Q: The target is the nitrite reductase (NADH) small subunit.

Target sequence: MSSWTTVCQFEDLIPNTGVCALHNGEQVAIFLEKSEQKVYAISNYDPIGKANVLSRGIVADVQGTFTVASPLYKQHFALASGECLEEPENSVKSYDVRVHEGEVQLAN

Starting minibinder: SKNVMKITKFLERFFSGETLKEFVYYLKRFLANPKLLSMPPYDEEKDITVFFEKKGGKVYVDVTYLKGGEYVTDTLIVPLN

Predicted starting complex, target first:
């Protein structure tokens, strides 16, 4: 029973920055990588900083991996997988995300 | 709406022209979608960052900019309607 929930429109995304959306009671940080027009979704919760801040982070390419650096302690979270590069035990949830007919959708 | 006008006046302290129009465009979309919790419109040319956030029944608009060699944040808070 897989389904997709629209959380925003594609034009709501700001390239190379994060937008935070509410999905099933969870805060989800959504990023648009401009050069490949690829969308990523990870938890907004920084488990190291213990705050919902990852959408505010700085997007960076770290040796070929598209990441966001937490604004609190600067750990890098891989946007495709949610892996924390510095502390893999503090990785975050990644969400299946797609753009369908101009809508940004998260899998349930 | 009242919030769009109030926030636009706040943003006019920092931006004008096409940059302001772009931020107001994103602001309107942000306010219209209840699932959106935060949105950080970006101004690459002026090293000024803007952040829109909904929390606690309020909308927070932060503008962070360089003043005298140090980063300063000015914040407008309005009720979420």
């Amino acid at each position: 029973m897989s389904s997709w929930t629209t959380v925003c429109q594609f034009e709501d995304l700001i390239p190379n920055t994060g937008v935070c959306a509410l999905h099933n009671g969870e805060q989800v940080a959504i990023f648009l990588e401009k050069s490949e027009q690829k969308v990523y979704a990870i938890s907004n919760y920084d488990p190291i900083g213990k705050a919902n801040v990852l959408s505010r982070g700085i997007v960076a390419d770290v040796q070929g991996t598209f990441t966001v650096a937490s604004p609190l302690y600067k750990q890098h979270f891989a946007l495709a997988s949610g892996e924390c590069l510095e502390e893999p035990e503090n990785s975050v949830k990644s969400y299946d995300v797609r753009v369908h007919e101009g809508e940004v959708q998260l899998a349930n | 709406s009242k919030n769009v006008m109030k926030i636009t006046k706040f943003l006019e302290r920092f931006f004008s022209g096409e940059t302001l129009k772009e931020f107001v465009y994103y602001l309107k979309r942000f306010l219209a979608n209840p699932k959106l919790l935060s949105m950080p419109p970006y101004d690459e040319e002026k090293d000024i960052t803007v952040f829109f956030e909904k929390k606690g029944g309020k909308v927070y608009v932060d503008v962070t900019y360089l003043k005298g060699g140090e980063y300063v944040t000015d914040t407008l808070i309005v009720p979420l309607n």

All structures and binding outcomes here are computed predictions, not measurements.

How does the first candidate, with binder substitutions Y26H and N33F, compare with the start?

A: It ranks far worse. In the binder's second helix, Y26 rests against target I14, whereas H26 only grazes target E11. Loop residue N33 hydrogen-bonds to the backbone of target V7; phenylalanine lies against V7, C8 and Q9, but its side chain cannot make that bond. Binder K35 also loses its hydrogen bond to target T6. Either substitution could be responsible, and the start remains the running best.

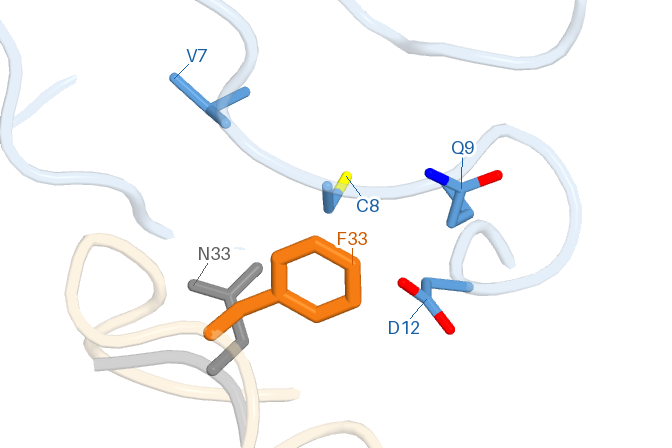
N33F beside target V7, C8, Q9 and D12, with the old side chain gray, the new one orange and target residues blue. These views use one predicted model apiece and draw its polar contacts as dashes; the description keeps to bonds found in a majority of the models.

Q: What does L37F do in the binder's first strand?

A: The modelled interface deteriorates sharply. L37 fits against target C20, A21, L22 and Q27, and its backbone hydrogen-bonds to that of C20. Phenylalanine keeps the bond, but the binder sits differently, with the ring against target C20 and R56. The site probably suits leucine's shape better than a broad, rigid ring.

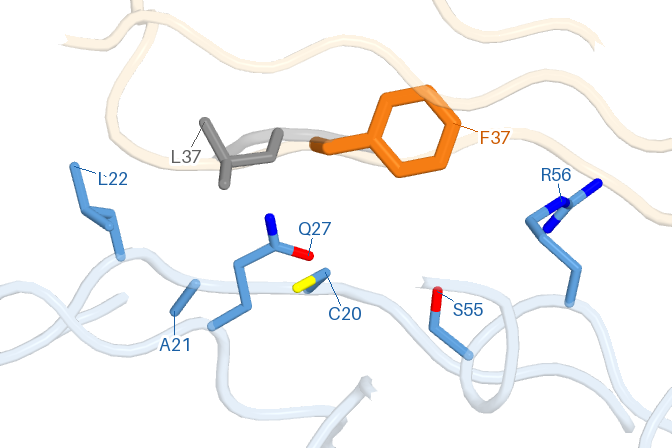
L37F with target C20, A21, L22, Q27 and R56.

Q: And Y26R together with R29E, both in the second helix?

A: The pair is predicted to be damaging. Binder R29 forms salt bridges with target E11 and D12, and glutamate instead puts a negative charge beside those acids. R26 keeps the contact with target I14 and adds a hydrogen bond to the D12 backbone, so the charge reversal is the likelier cause, though it is not isolated.

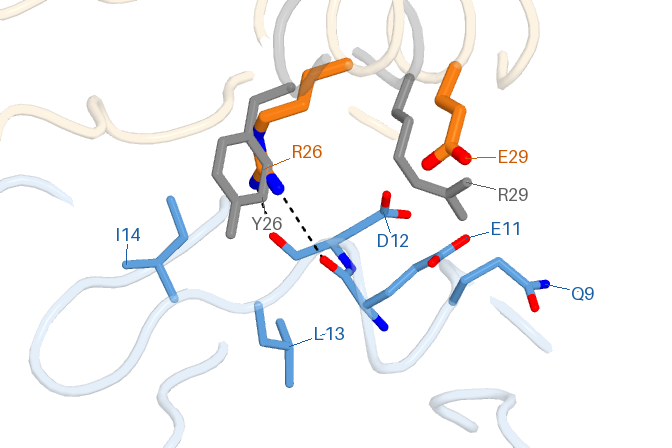
Y26R and R29E near target E11, D12 and I14.

Q: How about R29N with L36V?

A: This candidate ranks worse. Asparagine hydrogen-bonds to target D12 but has no charge for salt bridges. In the binder's loop, L36 leans on target C8 and D12, while the shorter valine only skims C8 and its surroundings. Lost charge and lost reach may both matter.

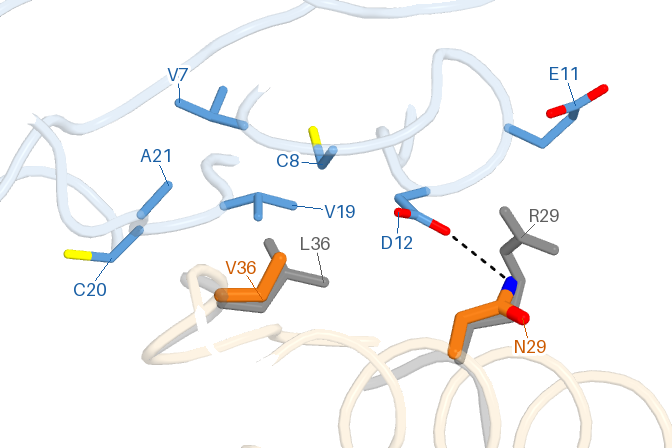
R29N and L36V among target V7, C8, E11, D12 and V19.

Q: What happens with R29Y and M39D?

A: The design ranks far worse, and the binder can no longer be placed reliably on the target. Beforehand, R29 pairs with target E11 and D12, and first-strand M39 touches target D12 and I14. Removing a positive charge and adding a negative one near those acids is plausibly unfavorable, but there are no trustworthy new contacts to inspect.

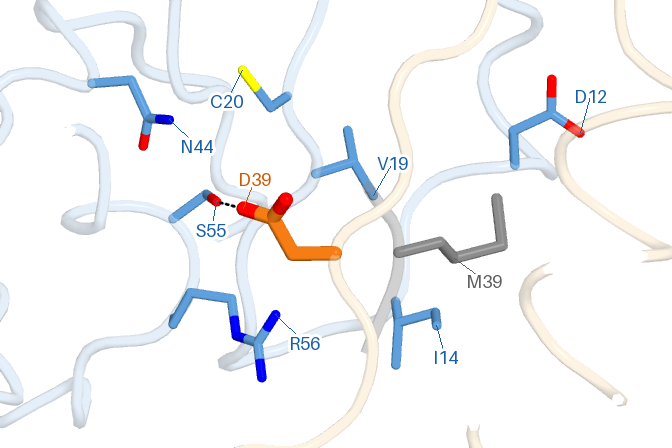
M39D with target D12, I14, V19 and R56.

Q: And R29Y on its own?

A: It is predicted to be severely damaging, again leaving the binding arrangement uncertain. M39D is therefore not needed for such a loss. Tyrosine is bulky and neutral, and presumably cannot replace arginine's attraction to target E11 and D12.

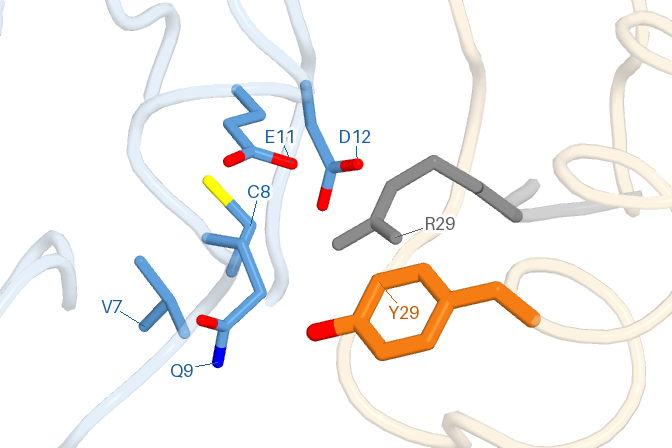
R29Y beside target C8, Q9, E11 and D12.

Q: What comes of S16E with Y25W?

A: The modelled interface improves, and this becomes the running best, with both substitutions carried forward. Y25, in the second helix, only brushes target E11, while tryptophan settles against it, perhaps because the larger ring covers more of the glutamate's carbon chain. Binder loop position 16 has no lasting target contact before or after. That points toward W25, but neither substitution is tested alone.

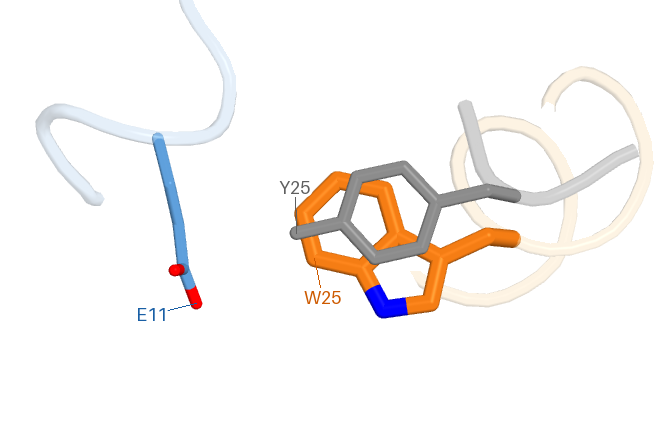
Y25W next to target E11.

Q: On that background, how do the loop substitutions K35W and P41W fare?

A: They rank far worse. W35 retains the backbone pairing with target L22 but loses lysine's contact with V7 and its hydrogen bond to the T6 backbone. W41 meets target I14 more fully than proline does, binder L36 gains target V19, and binder E53 forms a salt bridge with target R56. These gains evidently do not compensate, and the blame cannot be divided between the tryptophans.

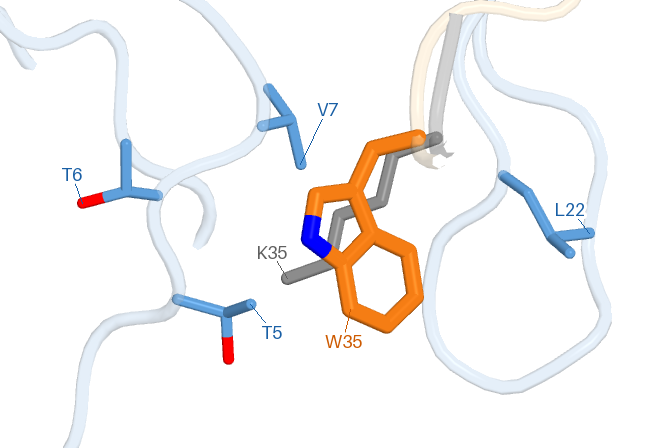
K35W with target T5, T6, V7 and L22.

Q: What about M39Y?

A: The modelled interface deteriorates greatly. In the running best, M39 lies against target D12. Tyrosine keeps that contact, hydrogen-bonds to the D12 backbone and reaches target I14 and V19. The contacts do not explain the loss, though the ring may be awkward to accommodate.

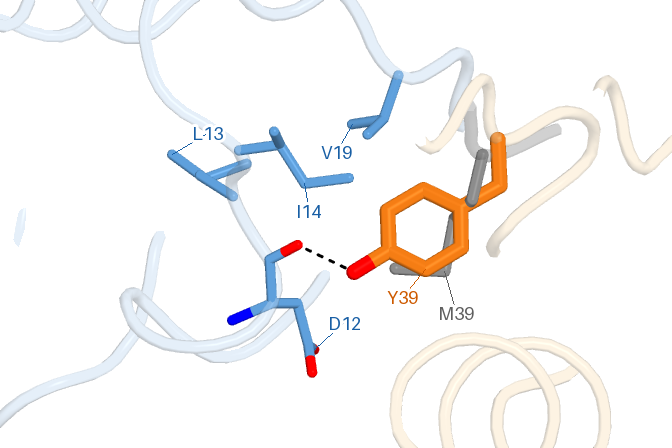
M39Y among target D12, L13, I14 and V19.

Q: How does E44L compare?

A: It is predicted to be tolerated, ranking about level with the running best, and is not kept. This binder loop position makes no steady contact with the target as either glutamate or leucine, so the added hydrophobic surface seems to find no partner.

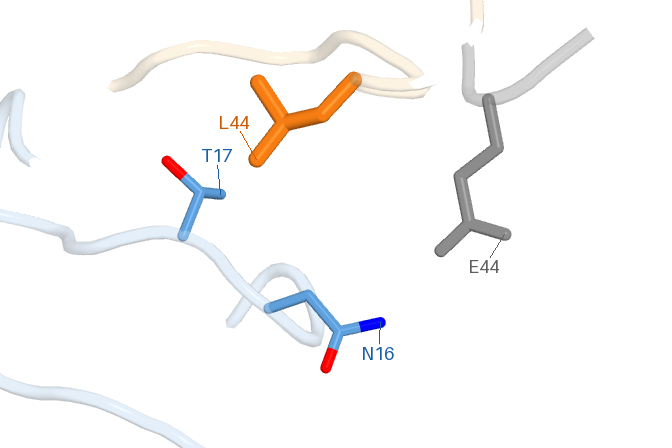
E44L near target N16 and T17, with the old binder laid onto the new pose.

Q: What does L37F do now that E16 and W25 are present?

A: Once more it ranks far worse. The backbone bond to target C20 survives, as do contacts with C20 and L22, but those with A21 and Q27 disappear and the binder shifts. Displacement in both backgrounds suggests that the ring fits poorly where leucine sits.

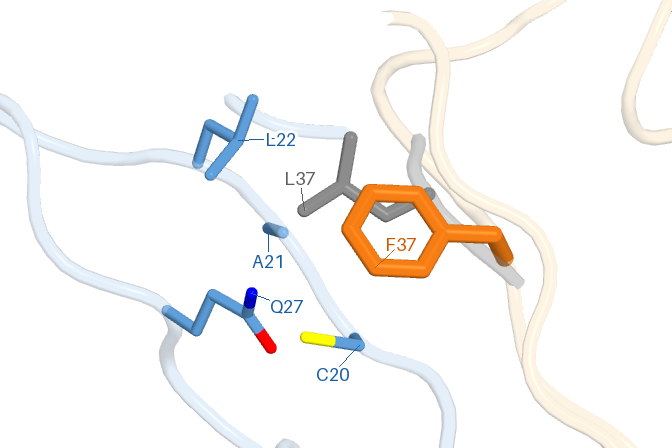
L37F beside target C20, A21, L22 and Q27.

Q: And E44Q?

A: The ranking is essentially unchanged, and E44 stays. Glutamine removes the charge while keeping a similar shape, and it too has no persistent target contact. The charge here appears to matter little.

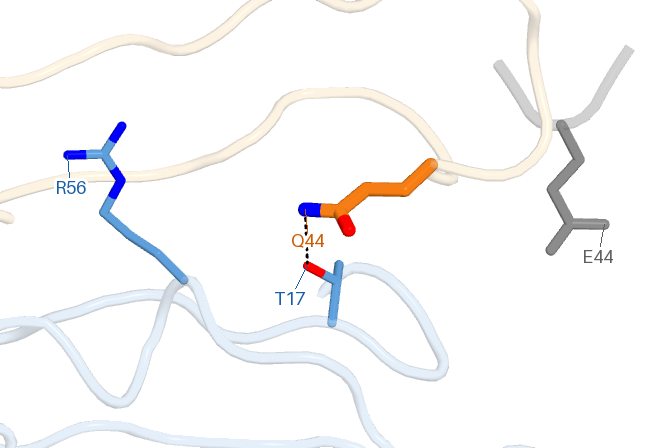
E44Q with target T17 and R56, the old binder superimposed on the new pose.

Q: What is the effect of K35R?

A: Arginine is predicted to be tolerated, with no clear gain, so the running best keeps lysine. R35 preserves the contact with target V7 and the backbone pairing with L22. It trades the hydrogen bond to the target's T6 backbone for another to the L22 backbone. The T6 bond thus seems replaceable, at least when the side chain stays long and positive.

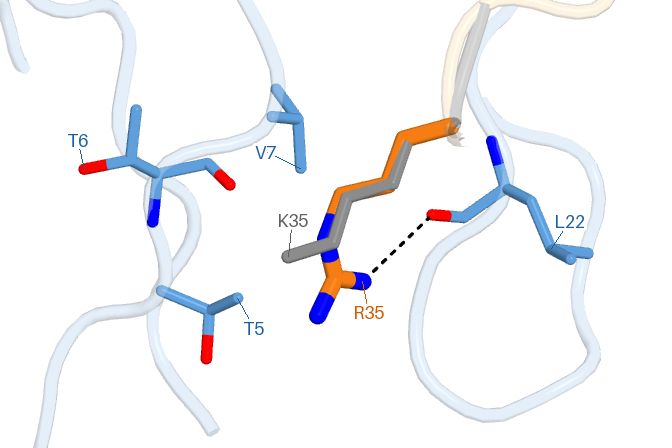
K35R alongside target T5, T6, V7 and L22.

Q: Where does Y26H with E44D land?

A: It ranks worse. Histidine still touches target I14, and D44, like E44, has no stable target partner. Binder P40 even gains target V19, and binder E53 a salt bridge with target R56, so the contacts leave the decline unexplained. Since other substitutions at 44 are neutral, the smaller, more polar ring at 26 is the likelier cause, although aspartate is not cleared.

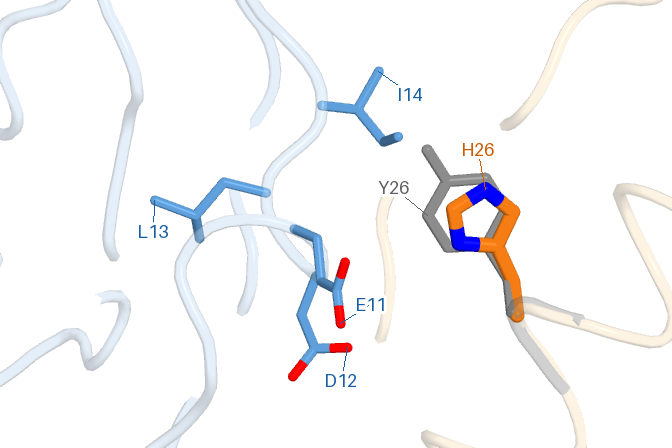
Y26H near target E11, D12, L13 and I14.

Q: How about W25N with R29Y?

A: The combination is predicted to be highly damaging, and no dependable arrangement of the complex emerges. It removes both the ring that covers target E11 and the arginine that pairs with E11 and D12. R29Y alone has a similar effect on the starting design, so the cost of W25N cannot be read from this.

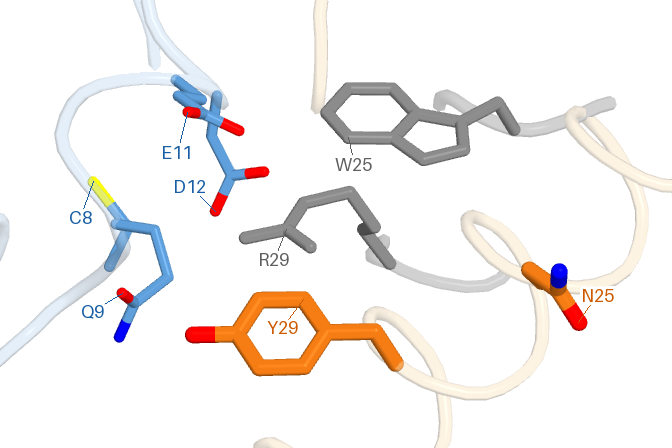
W25N and R29Y with target C8, Q9, E11 and D12.

Q: What does P40V do?

A: It is predicted to be advantageous and joins the running best. In the loop after the first strand, P40 rests against target I14, T17 and G18. V40 exchanges that packing for a hydrogen bond from its backbone to T17, and binder S38 gains a hydrogen bond to target S55. Unlike proline, valine has a backbone NH and no ring restricting the chain, which may allow these bonds to form.

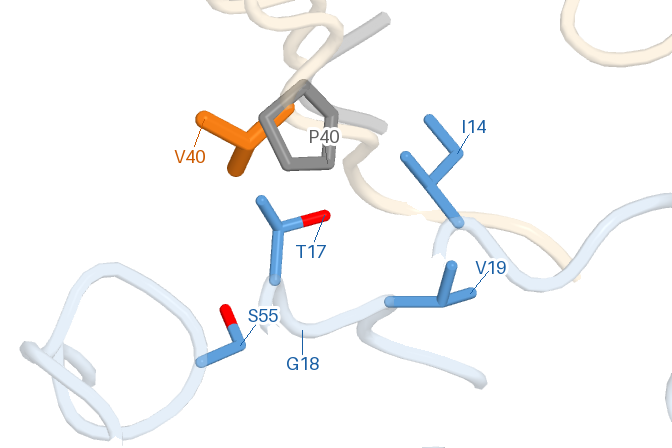
P40V among target I14, T17, G18, V19 and S55.

Q: And R29H with L36F?

A: The modelled interface deteriorates steeply. Histidine touches and hydrogen-bonds to target D12, but it is shorter than arginine and mostly neutral, and the salt bridges vanish. F36 extends leucine's contact with target C8 to D12 and V19. The loss matches every other candidate lacking R29, though phenylalanine's bulk may contribute. Neither substitution is kept.

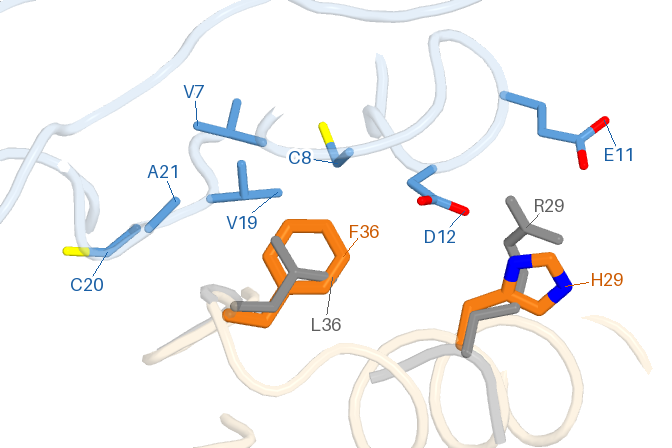
R29H and L36F beside target C8, E11, D12 and V19.

Q: Which design is best overall?

A: The one carrying S16E, Y25W and P40V. It ranks far better than the start, and its interface is predicted with confidence.

Final sequence: SKNVMKITKFLERFFEGETLKEFVWYLKRFLANPKLLSMVPYDEEKDITVFFEKKGGKVYVDVTYLKGGEYVTDTLIVPLN

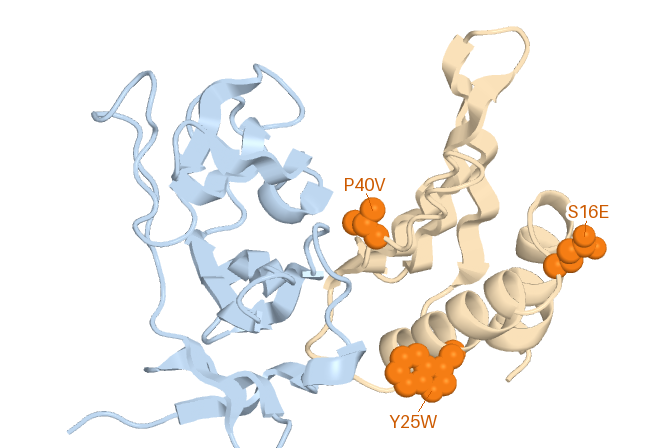
The whole final complex, with the target pale blue, the binder pale orange and the side chains that differ from the start as orange spheres.

Q: What does this target want from a binder?

A: The predictions favor a long, positive side chain facing target E11 and D12, supplied by binder R29. Every candidate that replaces it ranks lower, although only tyrosine is tested alone. Beside it they favor large aromatics, W25 against target E11 and Y26 against target I14, with the caution that this evidence comes from paired substitutions.

They also favor backbone pairing: binder K35 with target L22, and binder L37 and S38 with target C20. Position 37 prefers leucine to phenylalanine, position 39 prefers flexible methionine to tyrosine, and position 35 accepts lysine or arginine. At 40, valine is preferred to proline, with its backbone bonding to target T17. The best design also keeps N33 bonded to the target's V7 backbone, L36 against target C8, P41 against target I14 and F51 against target R56, though their separate worth is untested. Binder position 44 takes leucine or glutamine with little effect.

The predictions argue against neutral or acidic residues at 29, and against new aromatic rings along the binder's stretch from 33 to 41. Every candidate with such a ring ranks far worse, even when it touches more of the target.